# Designing a minibinder against an isocitrate lyase/phosphoenolpyruvate mutase family protein

The binder covers a target surface made of a β-strand, the helices beside it and the adjoining loops. The strand offers backbone hydrogen bonds, the helices present both nonpolar and polar side chains, and the loop after the strand carries charges of both signs. The target is an isocitrate lyase/phosphoenolpyruvate mutase family protein from the Terrabacteria group, and the binder is 63 residues long.

Target sequence: MSSTLQRDRAAYFRELHHAGPVLVLPNVWDAAGARICAQAGFRAIATTSSGVSATLGYGDGEQITRDMLIEAVERITRVVDCPVTADIEAGFGDSIEDVLQTVQAVIATGAVGINIEDSKREKGAGRHLASGRADQKAARAGDFA

Starting binder sequence: MKNLVAVLAEFEDDELTVILVPKGKIKRITIKIKSEKKKKPRQVEVDGILFVFKGRTVQIVFN

All structures and effects here are computed: each outcome comes from a predicted interface, not from an experiment.

In the starting model, the binder's last strand runs alongside the target strand. Binder R56, V58, I60 and F62 make backbone hydrogen bonds with target D118, I116, I114 and V112, respectively. Each round makes one or more replacements in the parent, meaning the best design so far, and is compared with it.

Round 1. A9M, Q59A and F62M together are predicted to be strongly deleterious. In the parent, binder A9 has no consistent target contact, while binder Q59 lies against target F13 and N115 and hydrogen-bonds to target H17. Binder F62, just past the last strand, sits in a nonpolar pocket that includes target V103, V106, I107 and I114. The variant cannot be placed reliably on the target, and the loss cannot be assigned to any one replacement. The parent is kept.

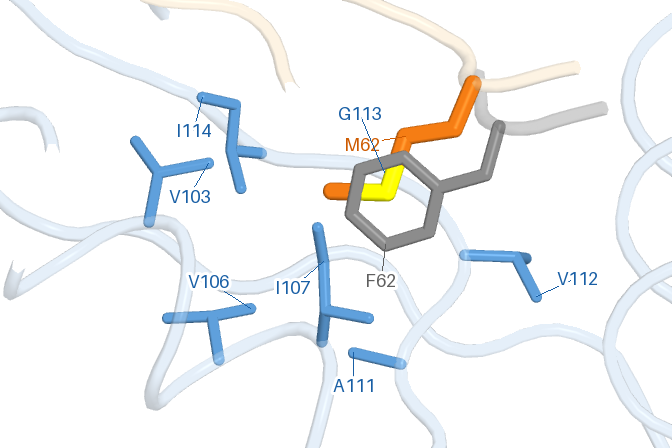
Binder F62M, with the old side chain in gray, the new one in orange, and target residues including V103, V106, I107 and I114 in blue. Each close-up shows one of several predicted models, with close polar atoms joined by dashes; the description keeps to bonds found in a majority of the models.

Round 2. With I60K, predicted binding is greatly reduced. Binder I60, in the last strand, meets target I114 through both backbone and side chain. The variant has no dependable binding position, so its contacts are unknown. Lysine could make the same backbone bond, which suggests that the cost comes from putting a charge against a nonpolar neighbor.

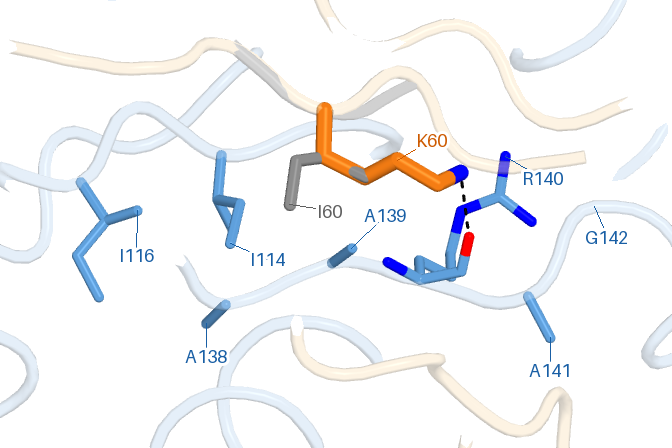
Binder I60K, shown with target I114, I116 and A138 through G142.

Round 3. F62M alone is predicted to be deleterious. The binder's placement again becomes uncertain, plausibly because flexible methionine fills the pocket less well than a flat, rigid ring. The loss is smaller than in round 1, suggesting that A9M, Q59A or both add to the damage there.

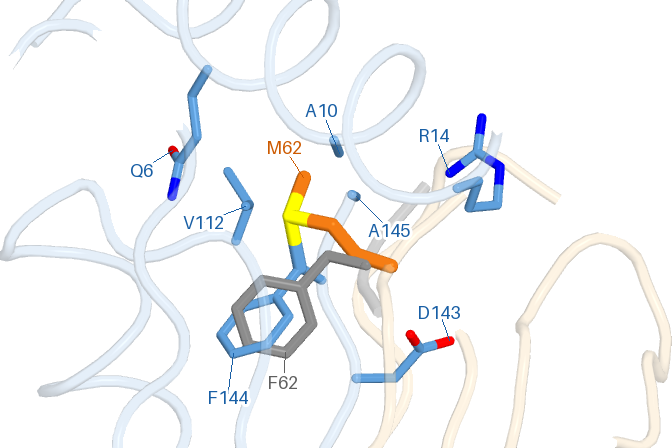
Binder F62M, shown with target residues including A10, R14, V112 and F144.

Round 4. Combining E10V, E45N and G48E reduces predicted binding. In the parent, binder E10 only grazes target D135 and A138, and binder E45 only grazes target R14 and H18. The backbone of binder G48, in a loop, hydrogen-bonds to target R14. That loop may need the flexibility of glycine, but the replacements are not separated and the variant gives no trustworthy complex.

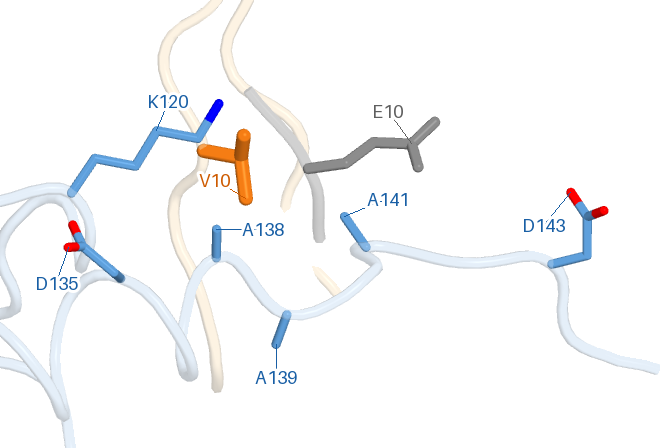
Binder E10V, shown with target residues including K120, D135 and A138.

Round 5. R56Y is predicted to be deleterious. Binder R56, in the loop before the last strand, forms a salt bridge and a backbone bond with target D118, although it also lies near the like charge of target K120. The variant's position is unresolved. Tyrosine cannot form the salt bridge, and this probably outweighs any relief from repulsion.

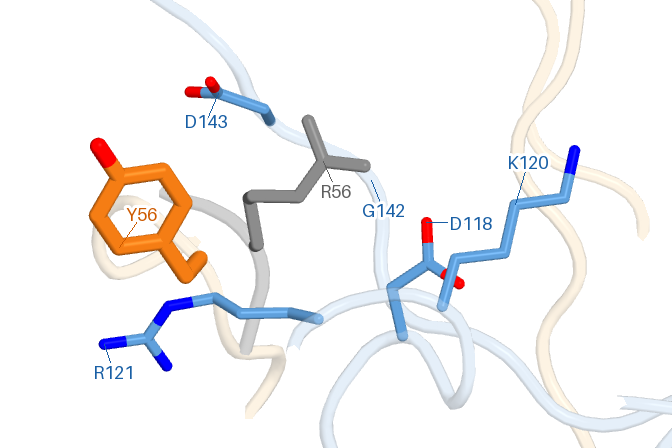
Binder R56Y, shown with target residues including D118, K120 and R121.

Round 6. N3V leaves predicted binding essentially unchanged. This loop residue near the binder's N-terminus trades a glancing contact with target R7 for one with target I107. The binder shifts, bringing its I26 against target I96, with no net benefit. The starting design remains the parent.

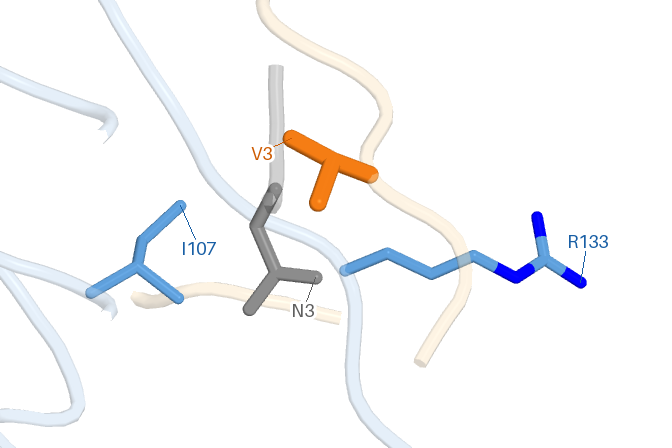
Binder N3V, with the old binder laid onto the new pose, shown with target I107 and R133.

Round 7. E10Y is predicted to be beneficial. In the binder's first strand, glutamate scarcely reaches target D135 and A138, whereas tyrosine rests against the target loop at D118, S119 and K120. A broad ring with a polar tip plausibly suits this loop, offering surface without adding negative charge near target D118. As the binder moves, its I19 and I26 meet target I96 and its K40 forms a salt bridge with target D118. This variant becomes the parent.

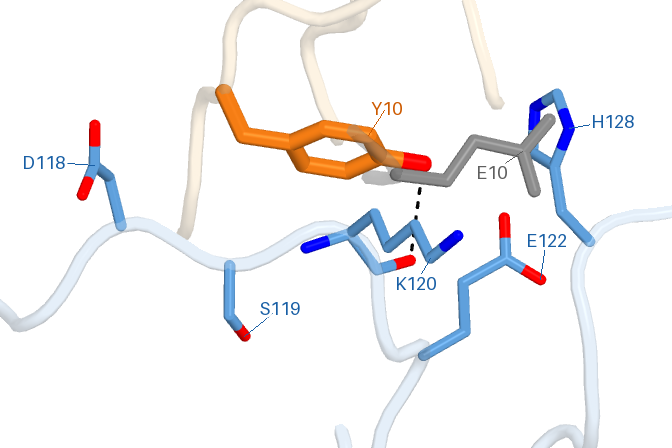
Binder E10Y, with the old binder laid onto the new pose, shown with target D118, S119, K120, E122 and H128.

Round 8. With I26R, predicted binding is improved. The isoleucine in this binder loop touches target I96, while the arginine has no lasting target contact. The binder shifts, and its R28 gains a salt bridge with target E97. The benefit therefore seems indirect, perhaps arising from how the loop settles. I26R is carried forward.

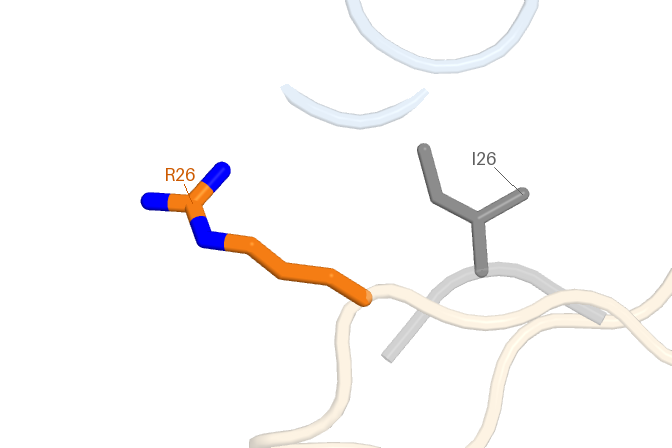
Binder I26R, with the old binder laid onto the new pose and no target residue close enough to draw.

Round 9. F11V reduces predicted binding. Binder F11, in the first strand, has no consistent target contact in the current parent, and valine only brushes target D135 and Q136. The binder moves, however, separating its L50 from target H18 and its F53 from target D118. The large ring may support the binder's own shape in a way that valine cannot. The parent keeps F11.

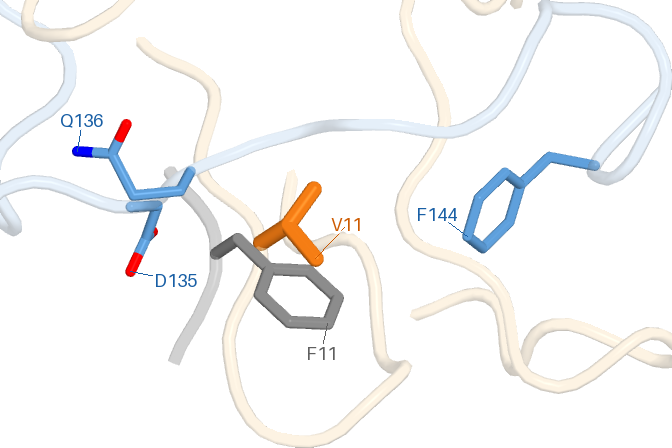
Binder F11V, shown with target D135, Q136 and F144.

Round 10. L8G is predicted to be beneficial. Binder L8, also in the first strand, lies against target I96 and R121, and glycine gives up those contacts. In the shifted complex, binder V7 reaches target V99, while the salt bridge from binder R28 to target E97 disappears. Removing bulk may let the strand seat better, though the contacts alone do not explain the gain. L8G joins the parent.

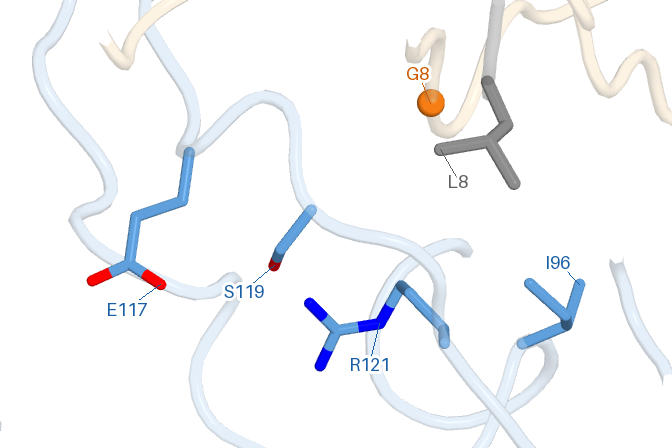
Binder L8G, shown with target I96, E117, S119 and R121.

Round 11. With Y10K, predicted binding is reduced. Lysine keeps the contact with target S119 but not with target K120. Binder T57 gains target E117 as the complex shifts, but binder E12 loses its salt bridge to target K120, and binder F53 and V58 lose their packing with target D118 and I116, respectively. Repulsion from target K120 may contribute. Since tyrosine outperforms both glutamate and lysine, an uncharged ring seems the better fit, and it stays.

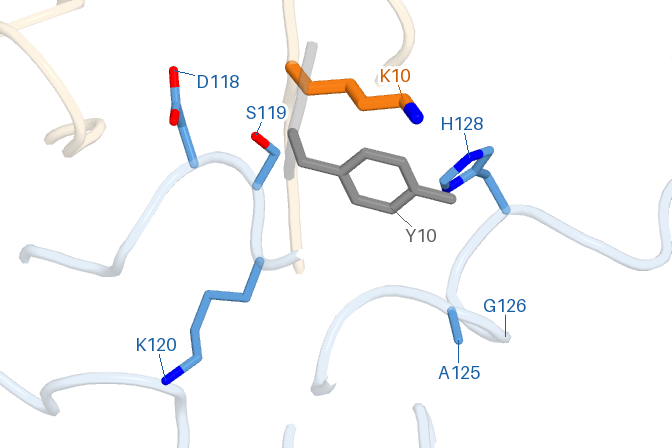
Binder Y10K, shown with target residues including D118, S119, K120 and H128.

Round 12. A6P, R28I and V61T together improve predicted binding. Binder P6 keeps alanine's light touch on target V103 and also grazes target I114. Binder I28 lies against target I96 as the arginine does, but is a closer chemical match for that nonpolar partner. Binder T61, similar in shape to valine but with a hydroxyl, keeps target F13 and R14 and adds target A10. The binder shifts, and its V7, L50 and V52 lose target I96, H18 and H17, respectively. No single replacement can be credited, and all three are carried forward.

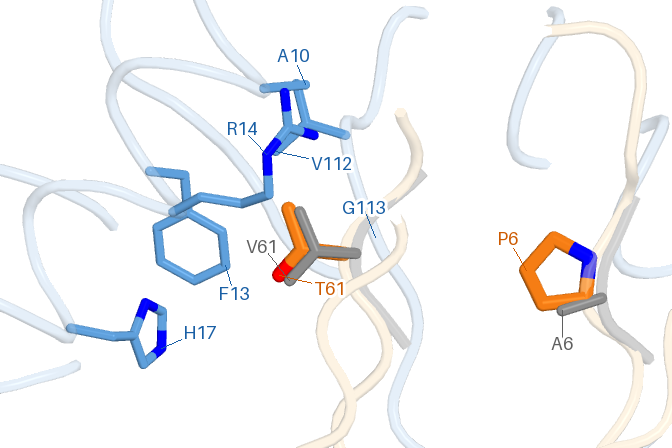
Binder V61T and A6P, shown with target A10, F13, R14, H17, V112 and G113.

Round 13. V58A is predicted to be neutral. Alanine preserves the backbone bond to target I116 but loses valine's side-chain contacts with target I116 and D118. Binder T57 and F53 also lose those respective partners, while binder L50 regains target H18. The backbone appears to matter more than the side chain at this strand position. The parent retains V58.

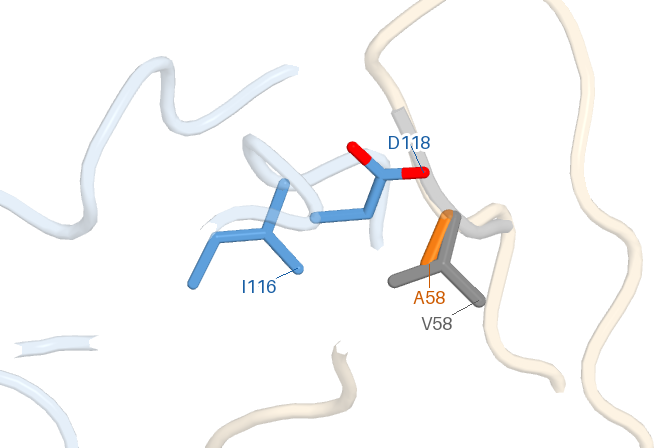
Binder V58A, shown with target I116 and D118.

Round 14. After I31M, predicted binding is about the same. Neither side chain, in the binder's third strand, makes a persistent target contact, which is consistent with the neutral result. A shift brings binder V5 against target I107 and restores the backbone bond from binder G48 to target R14, without a clear gain. I31M is not kept.

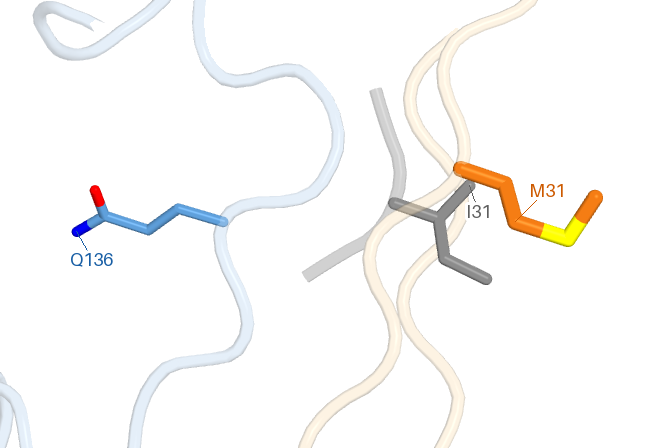
Binder I31M, shown with target Q136.

Round 15. P41A, T61S and F62H in combination are predicted to be strongly deleterious. In the parent, binder loop residue P41 has no regular target contact, binder T61 rests on target A10, F13 and R14, and binder F62 fills the nonpolar pocket. No reliable complex emerges for the variant. A polar histidine in that pocket is a likely cause, but losing the threonine methyl or the rigidity of proline may also matter. The parent stands.

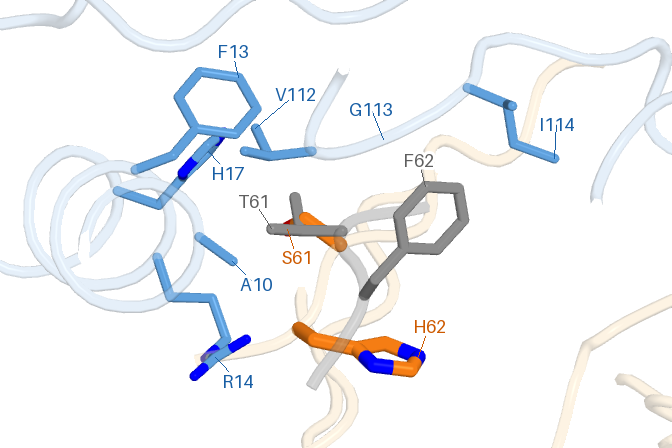
Binder F62H and T61S, with the variant laid onto the earlier design's pose, shown with target residues including A10, F13, R14, V112 and I114.

Round 16. F62Y greatly reduces predicted binding. Tyrosine keeps the backbone bonds to target R14 and V112 and most of the pocket contacts, but loses target V106, and binder T61 loses target A10. These changes look modest for so large an effect. A reasonable inference is that the pocket tolerates the added hydroxyl poorly, because it takes up room and is costly to strip of water. F62 is retained.

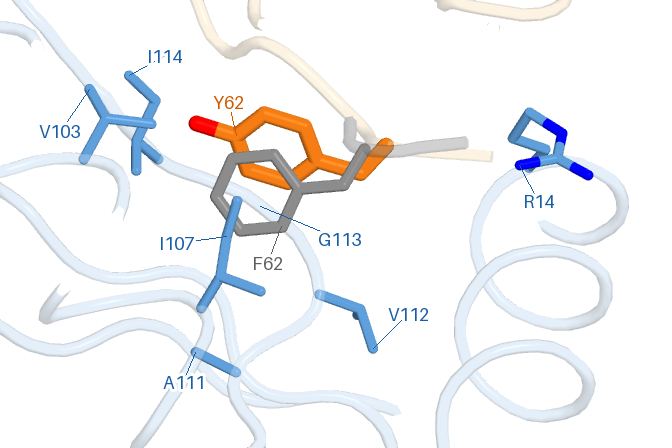
Binder F62Y, shown with target residues including R14, V103, I107, V112 and I114.

The best design overall is the one from round 12, which carries A6P, L8G, E10Y, I26R, R28I and V61T. Its predicted binding is greatly improved over the start, and its interface is modelled with confidence.

Final binder sequence: MKNLVPVGAYFEDDELTVILVPKGKRKIITIKIKSEKKKKPRQVEVDGILFVFKGRTVQITFN

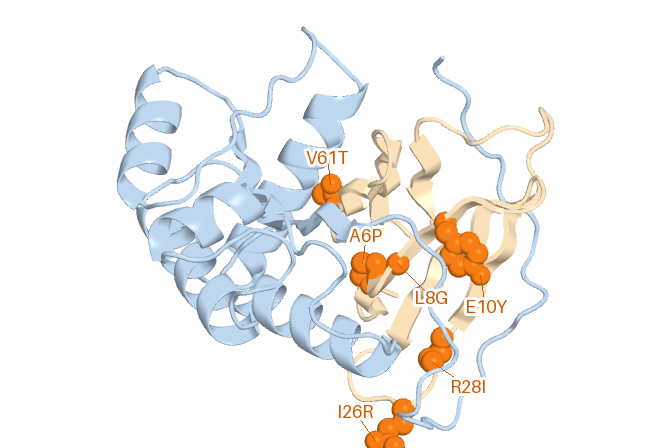
The whole final complex, with the target in pale blue, the binder in pale orange and the side chains that differ from the start as orange spheres.

The predictions favor a binder whose residues 56 to 62 pair through their backbone with target V112 to D118. Within that segment they favor phenylalanine at 62 for the pocket around target V103, V106 and I107, a nonpolar isoleucine at 60, and arginine over tyrosine at 56. Binder position 58 accepts valine or alanine. Binder Q59 and T61 cover the helix around target F13, although neither is tested alone.

Around this core, the predictions favor tyrosine at binder position 10 against target S119 and K120, phenylalanine over valine at 11, and glycine at 8 and arginine at 26, both apparently for indirect reasons. In the final model, nonpolar binder V5, V7, I19, V21 and I28 cover the target helix from I96 to V103, while binder E12 and K40 form salt bridges with target K120 and D118. The main things to avoid are a polar ring or methionine at binder position 62, lysine at 60, and a charged side chain in place of the ring at 10.